# A minibinder on the Thr7–Asn12 strand and His23 of a Bacteroidota inclusion body protein

## The site and the starting helices

One histidine stands out at this site: it is the only aromatic side chain, and the only one that can readily carry a charge, on a surface otherwise made of small polar residues, glycines and a few aliphatics. The target is an inclusion body protein from Bacteroidota, and the sequence used here may be one domain of it. All structures and outcomes below are computed, with each change judged by how a prediction model rates the interface and not by a laboratory measurement.

Target sequence: MANRPITIVGSNTSTGALTLSDHGKTNVDPGDTVTWLIGQNSGVQSVTSVTDYPNSTDVFNPDPAKMGSGNSANWQGAVNPNIVKGSEETYYIQWTAENGGGSFTYDPKIQVNP

Starting binder, a 79-residue minibinder: SLEEYRKQAIAVAEKLKKSKRFVTRRAAGELLKKVRKAKTYNELHAVIAGIIMVAYEDDDDEAFDKALEIYEAVELEMQ

A model of the two together, with the target as the first chain:
């Protein structure tokens, strides 16, 4: 079981996209811990949700949750320990921009190793 | 030091200046101007974040990974 840090290094308020340190797709093993870090100067005020689709495979268990009380708090969850090896799953990051720049959703992926 | 990290960031932006894509070369040129003018670790950190974004859009994994390494090192100095 490893911790897979993903840093949000930048954002684009024209498209809603985030630039992530994992290139937008993290390779994981079942049961890995995933930690989302809000980079300084990213343009992101807060992450408000990290979740899988309601109708999709349960990618995370436990589901990602905020690691503290501040707007800039990191988020952490775990890859479902029973997830199918080799699967590729899209998840959501919902975020707000600094200086009242709006709210957005970005859809990165995880790739479960074979 | 600030100057050591500046030199490293310049090297990555200069690599992107050699891209076959005009948009990347233009963005890298603007980032080079900013990296040379950065006066603090925080200012340099912001410019390096821009370099990472340009490297990502150019699909240059080597530049992306090098810029990310510098980004993380500079962030420690900001604390």
């Amino acid at each position: 079981m490893a911790n897979r840090p993903i840093t949000i290094v930048g954002s684009n308020t024209s498209t809603g996209a985030l630039t992530l340190s994992d290139h937008g797709k993290t390779n994981v093993d079942p049961g890995d811990t995933v930690t989302w870090l809000i980079g300084q100067n990213s343009g992101v005020q807060s992450v408000t949700s990290v979740t899988d689709y309601p109708n999709s495979t349960d990618v995370f268990n436990p589901d990602p949750a905020k690691m503290g009380s501040g707007n800039s708090a990191n988020w952490q969850g775990a890859v479902n320990p029973n997830i199918v090896k080799g699967s590729e799953e899209t998840y959501y990051i919902q975020w707000t921009a600094e200086n009242g720049g709006g709210s957005f959703t970005y859809d990165p992926k995880i790739q479960v190793n074979p | 030091s600030l100057e050591e990290y500046r030199k490293q960031a310049i090297a990555v932006a200069e690599k992107l200046k050699k891209s076959k894509r005009f948009v990347t070369r233009r963005a890298a040129g603007e980032l080079l101007k900013k990296v040379r003018k950065a006066k603090t670790y925080n200012e340099l950190h912001a410019v390096i974040a821009g370099i990472i974004m340009v490297a990502y859009e150019d699909d240059d994994d080597e530049a992306f990974d090098k810029a990310l390494e510098i980004y993380e090192a500079v962030e420690l100095e900001m604390q």

The histidine is the target's His23. Near it lie the target strands Thr7–Asn12 and Leu18–Leu20, and the loop residues Gly39–Asn41. The binder covers them with helices 3 and 4. In the starting model, helix 3 places Asn42, His45 and Ala46 by the target's Gln40 and Asn41, Met53 over Gly10, Ser11 and Thr19, and Tyr56 against Thr19 and His23. Helix 4 brings Asp61, Phe64 and Asp65 to His23, Leu68 to Ser21, Tyr71 to Val9 and Met78 to Gln40. This design is the first baseline.

## Val9 and Gln40: binder positions 71 and 45

The first step is the substitution Y71F on helix 4, and it is predicted to be strongly deleterious. Tyr71 lies against the target's Val9 in the baseline; with Phe71 the model finds no placement it trusts. Phenylalanine keeps the ring and loses only the hydroxyl, so that polar group probably matters, although the baseline contacts show no hydrogen bond from it. The baseline stands.

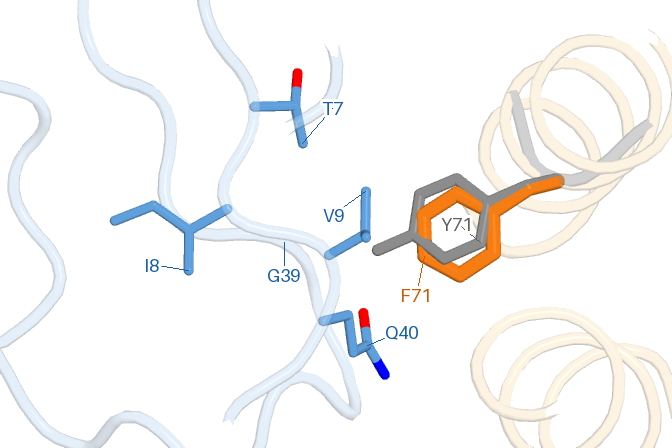
Y71F laid onto the earlier design's pose, with the old side chain gray, the new one orange and target residues including Val9 and Gln40 blue. Here and below, any dashes link polar atoms that lie close in one sampled model; the text goes by what most predictions agree on, which may be fewer bonds.

H45N, on helix 3, is also predicted to be strongly deleterious. His45 touches the target's Gln40, hydrogen-bonds to its backbone and forms another hydrogen bond to Asn41. Asn45 leaves the complex without a confident pose. Asparagine is polar too, but smaller and without the ring, which may leave it unable to fill the same role. The baseline is unchanged.

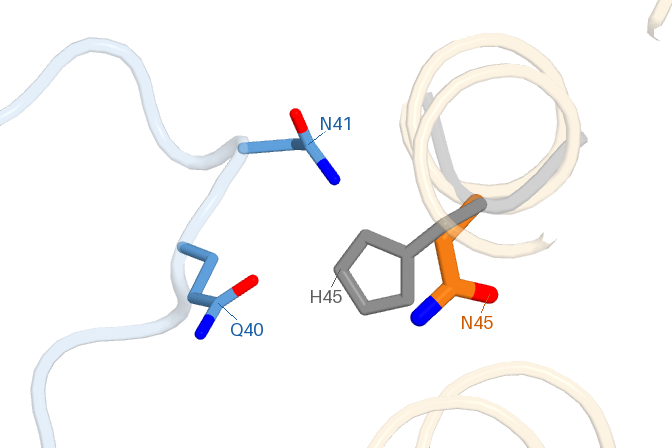
H45N beside the target's Gln40 and Asn41.

## The strand face: positions 52, 72 and 75

The next step joins two substitutions, I52V/E72F, and predicted affinity is higher. On helix 3, Ile52 only grazes the target's Val9 and Thr19, whereas Val52 sits firmly against Val9. On helix 4, Glu72 has no lasting contact, while Phe72 covers Thr7 and Ser21. Two hydrogen bonds disappear: Asn42 to Gln40 and Asp65 to His23. The added nonpolar contact plausibly outweighs them, but the two substitutions are not separated. The pair becomes the new baseline.

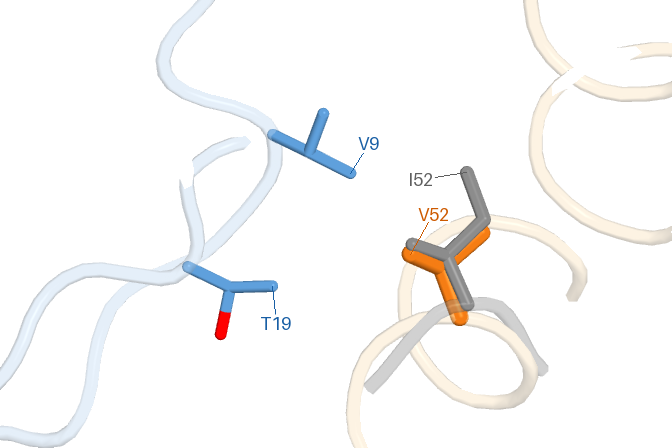
I52V beside the target's Val9 and Thr19.

Y71L/E75S returns to helix 4, and predicted affinity is much lower. In this baseline Tyr71 rests on the target's Val9 and also hydrogen-bonds to the backbone of Gln40; Glu75 makes only slight contact with Gln40. Neither new residue has a dependable position, because the predicted complex loses its confidence. Leucine can offer a nonpolar surface but no hydrogen bond, a likely part of the problem, though E75S may contribute. The baseline stays.

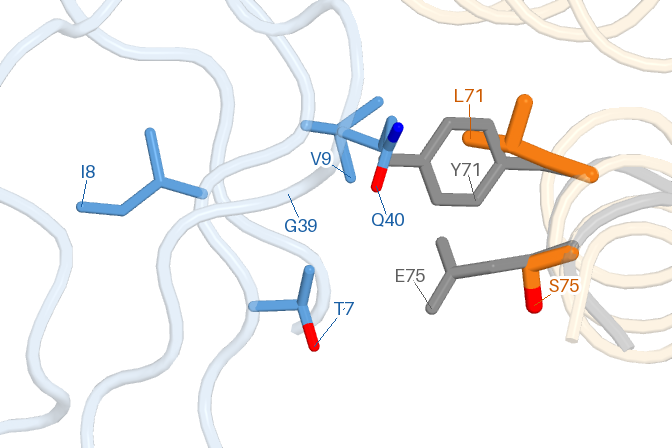
Y71L/E75S laid onto the earlier design's pose, near target residues including Val9 and Gln40.

## The Gln40–Asn41 loop and the Gly10–Ser11 strand

N42Y, near the start of helix 3, is predicted to be deleterious. Asn42 hydrogen-bonds to the target's Asn41; Tyr42 merely skims Gln40. The disturbance spreads: His45 loses its packing on Gln40 and its bond to Asn41, and Met53 loses Ser11, while Asp65 regains a hydrogen bond to His23. A large aromatic side chain probably fits poorly where a small amide was. The substitution is not kept.

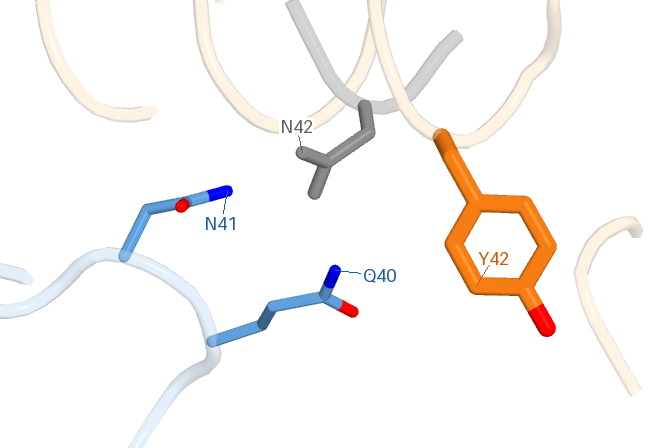
N42Y beside the target's Gln40 and Asn41.

The step H45V/M53G changes two helix 3 positions, and is predicted to be strongly deleterious. His45 holds Gln40 and Asn41 in the baseline, and Met53 spans Gly10, Ser11 and Thr19. With both replaced, no reliable interface is predicted. Valine cannot hydrogen-bond through its side chain, and glycine has no side chain to cover the strand, so both losses may count; their shares are unknown. The baseline holds.

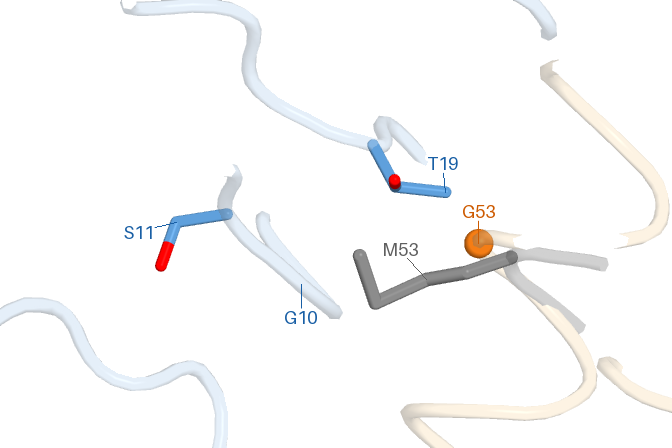
M53G beside the target's Gly10, Ser11 and Thr19.

A triple substitution follows, H45Q/V52Y/Y71L, and predicted affinity falls far below the baseline. His45 again serves Gln40 and Asn41, Val52 lies on the target's Val9, and Tyr71 pairs contact with Val9 with a hydrogen bond to the backbone of Gln40. The altered binder has no confidently predicted pose. Three contacting side chains change at once, so the loss cannot be assigned to any one. The earlier design remains the baseline.

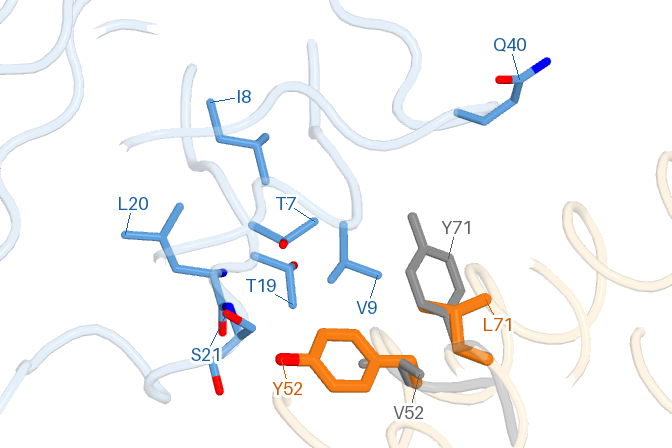
V52Y/Y71L laid onto the earlier design's pose, near target residues including Val9, Thr19 and Gln40.

## Between Val9 and Asn41: position 49, with its neighbors

A49V, in the middle of helix 3, is predicted to be strongly beneficial. Ala49 hardly reaches the target's Val9 and Asn41; Val49 makes solid contact with both. Asp65 also regains its hydrogen bond to His23, and Tyr71 adds contact with Thr7. The extra nonpolar bulk of valine suits the neighboring Val9, a reasonable explanation for the gain. This substitution is carried forward as the new baseline.

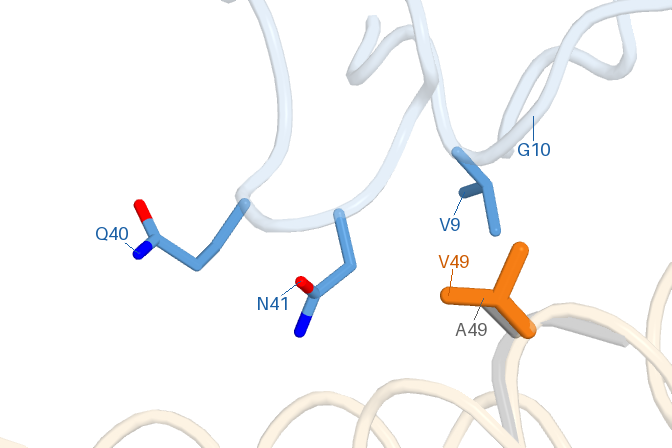
A49V beside the target's Val9, Gly10, Gln40 and Asn41.

D65Y, on helix 4, is predicted to be neutral. Asp65 hydrogen-bonds to the target's His23, whereas Tyr65 packs against that histidine, and the binder's Asp61 picks up a hydrogen bond to it. One kind of contact seems to stand in for another, which would fit the lack of change. Asp65 stays in the baseline.

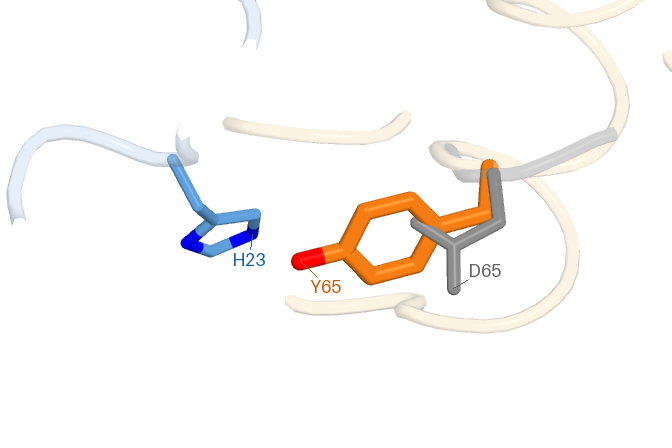
D65Y beside the target's His23.

For A46K, on helix 3, the prediction is likewise neutral. Both Ala46 and Lys46 pack on the target's Asn41. Lysine is longer and positively charged, yet the contact survives and nothing else shifts noticeably, so the charge appears tolerable here. The baseline keeps alanine.

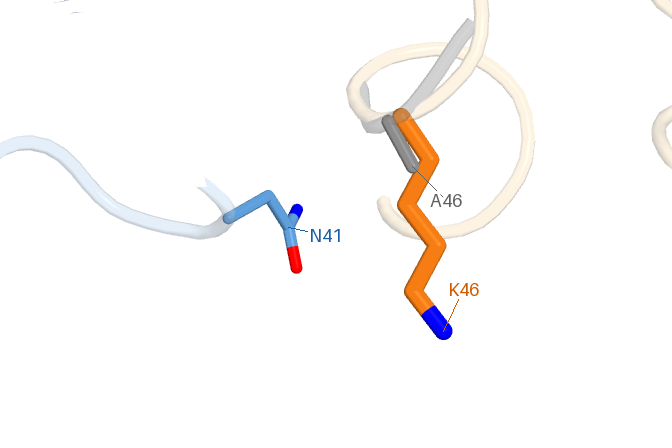
A46K beside the target's Asn41.

## Charge and polarity along the two helices

V52E is predicted to be strongly deleterious. Val52 sits against the target's Val9, and with Glu52 the predicted binding pose is no longer trustworthy. A negative charge is a poor partner for a nonpolar side chain, the likeliest reason for the drop. Val52 remains.

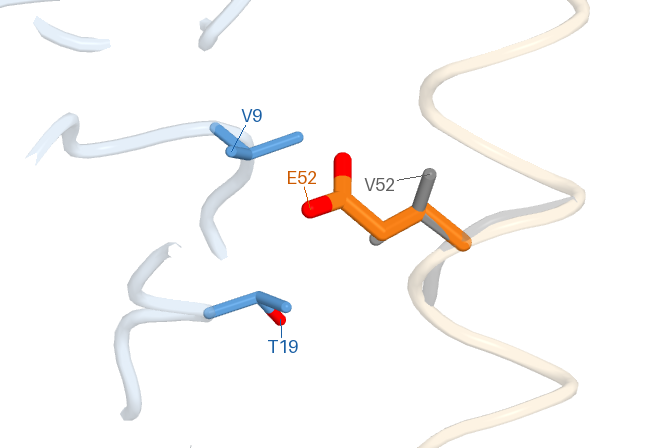
V52E laid onto the earlier design's pose, near the target's Val9 and Thr19.

At position 64 of helix 4, F64Y leaves predicted affinity about where it was. Phe64 packs on the target's His23; Tyr64 does so too, and its side chain adds hydrogen bonds to the backbone of Leu20, Ser21, Asp22 and His23. The contacts do not explain why these additions bring no predicted gain. The baseline retains phenylalanine.

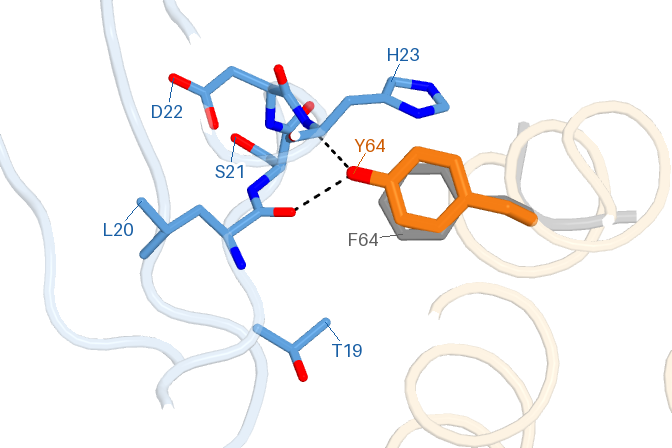
F64Y beside the target's Thr19, Leu20, Ser21, Asp22 and His23.

Y71I is predicted to be strongly deleterious. Tyr71 now covers the target's Thr7 and Val9, but Ile71 only brushes Val9. Leu68 gains contact with Val9 while Val49 loses it. Isoleucine lacks both the aromatic ring and the hydroxyl, and probably cannot replace the broader tyrosine contact. Tyr71 is retained.

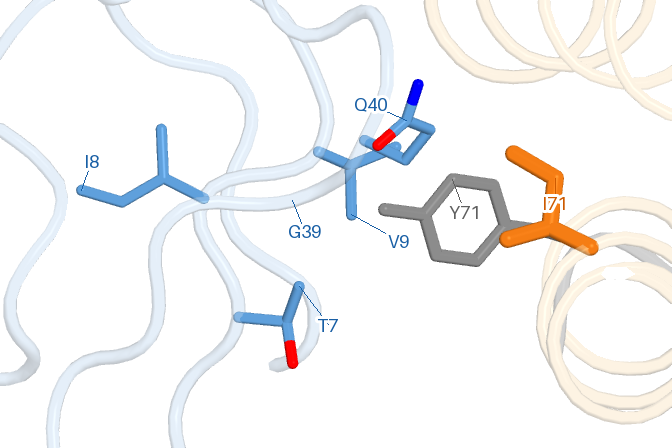
Y71I near target residues including Thr7, Val9 and Gln40.

V49K is another strongly deleterious substitution by prediction. Val49 contacts the target's Val9 and Asn41; Lys49 leaves no confident arrangement of the two proteins. A positive charge beside nonpolar Val9 is a plausible cause. The baseline does not move.

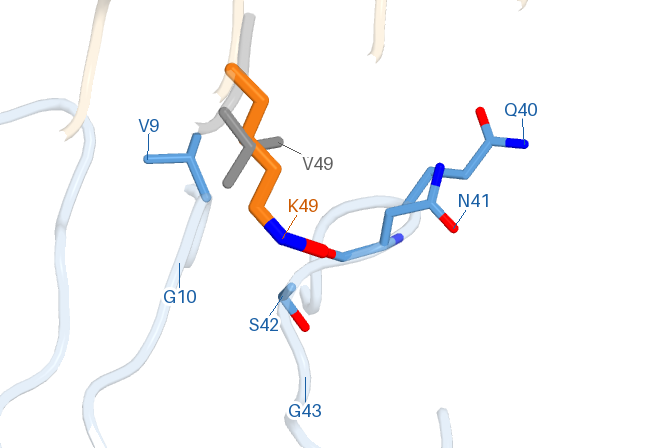
V49K near target residues including Val9, Gln40 and Asn41.

The paired step H45Q/L68N brings a large predicted loss of affinity. His45 packs on the target's Gln40 and hydrogen-bonds to Asn41, and Leu68 lies on Ser21. With Gln45 and Asn68, the interface cannot be placed with confidence. Both replacements are polar but nonaromatic, and asparagine also gives up leucine's nonpolar surface; which matters more is unresolved. Neither is adopted.

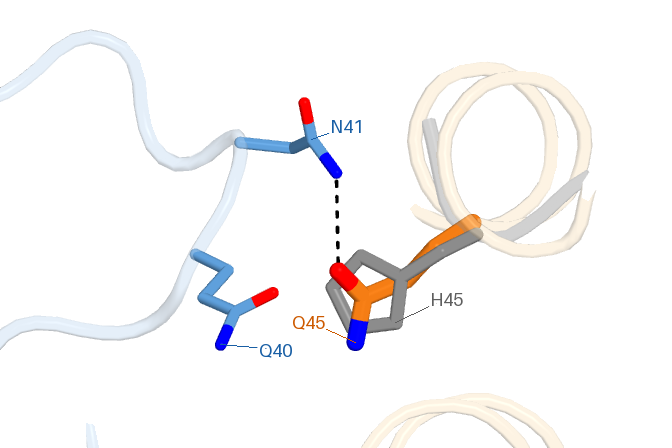
H45Q beside the target's Gln40 and Asn41.

## Around Thr19 and His23: position 56 and beyond

G50Q/Y56E/A63L changes helix 3 twice and helix 4 once, and is predicted to be beneficial. Tyr56 packs on the target's Thr19 and His23; Glu56 gives up His23 but both packs on and hydrogen-bonds to Thr19. Phe64 gains contact with Thr19 as well. Positions 50 and 63 have no steady target contact before or after. The new bond at Thr19 may help, but the triple cannot show which substitution deserves credit. All three enter the new baseline.

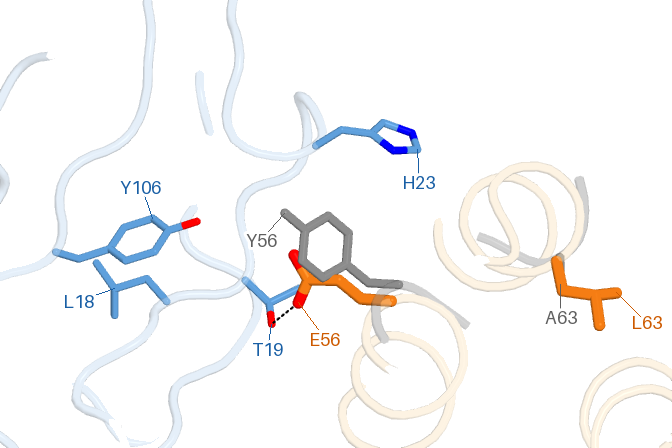
Y56E/A63L near the target's Leu18, Thr19, His23 and Tyr106.

A46D/V49I/D65Y is predicted to be deleterious. Asp46 barely meets the target's Asn41, where Ala46 packed, while Ile49 keeps Val9 and adds Asn41. Tyr65 has only light contact with Ser21, Asp22 and His23 in place of Asp65's hydrogen bond to His23. Elsewhere, Val52 loses Val9 and Phe64 loses Thr19; Asp61 trades packing on His23 for a hydrogen bond, and Glu56 reaches His23. The scattered losses probably outweigh the gains, with no single culprit identifiable. The baseline is kept.

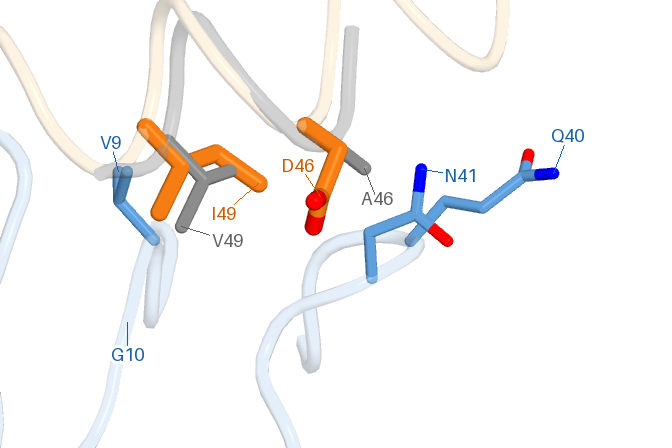
V49I/A46D near the target's Val9, Gly10, Gln40 and Asn41.

With N42K/F72N, predicted affinity is lower. Asn42's hydrogen bond to the target's Asn41 shrinks to a faint touch from Lys42, and Phe72's contact with Thr7 and Ser21 vanishes with Asn72. Losing both a polar and a nonpolar contact plausibly accounts for the result, though not in known proportions. The baseline is retained.

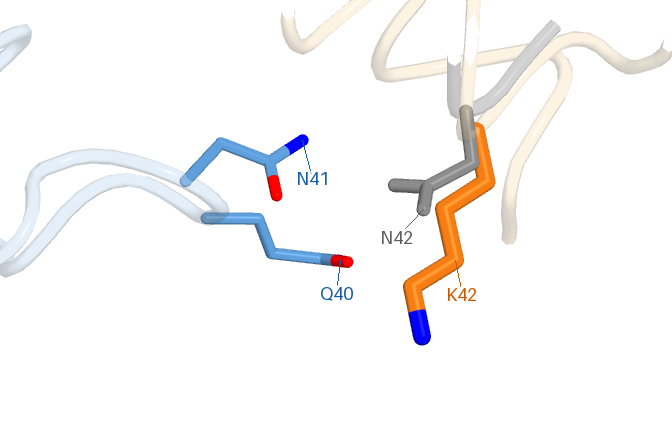
N42K beside the target's Gln40 and Asn41.

## The best design and what this target wants

The best design is therefore the start carrying A49V/G50Q/I52V/Y56E/A63L/E72F, and its predicted affinity is far higher than that of the start.

Best binder sequence: SLEEYRKQAIAVAEKLKKSKRFVTRRAAGELLKKVRKAKTYNELHAVIVQIVMVAEEDDDDELFDKALEIYFAVELEMQ

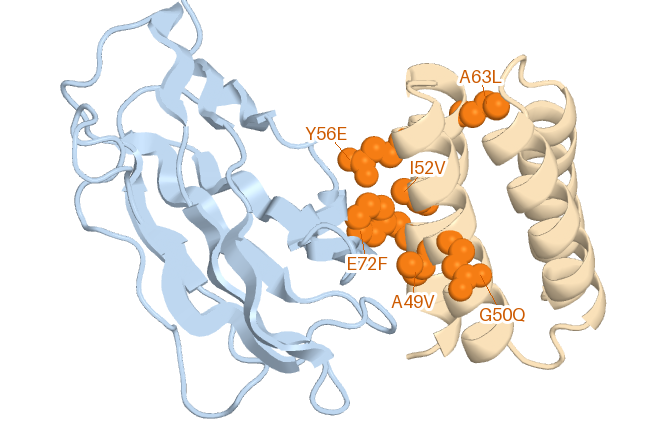
The whole complex, with the target pale blue, the binder pale orange and the side chains that differ from the start shown as orange spheres.

The predictions favor a nonpolar center on the target's Val9. Valine at binder positions 49 and 52 suits it, while lysine at 49 and glutamate at 52 are to be avoided. Tyrosine at 71 looks hard to replace: phenylalanine and isoleucine each fail alone in the model, and leucine fails in combinations. Phenylalanine at 72 and leucine at 68 appear useful beside Ser21, but neither has been tested in isolation.

By the target's Gln40 and Asn41, the predictions favor histidine at 45 and a small amide, asparagine, at 42. Asparagine at 45 and tyrosine at 42 are each unfavorable alone; the other replacements there were tried only in company. Position 46 tolerates alanine or lysine, with aspartate in doubt. Methionine at 53 covers Gly10, Ser11 and Thr19, and removing that side chain is a risk, though it was changed only together with His45.

Around Thr19 and His23 there is more freedom. Position 64 accepts phenylalanine or tyrosine, and position 65 accepted aspartate or tyrosine when changed alone. Glutamate at 56 is compatible with the best prediction and offers Thr19 a hydrogen bond, but its own contribution remains unseparated from its partners at 50 and 63.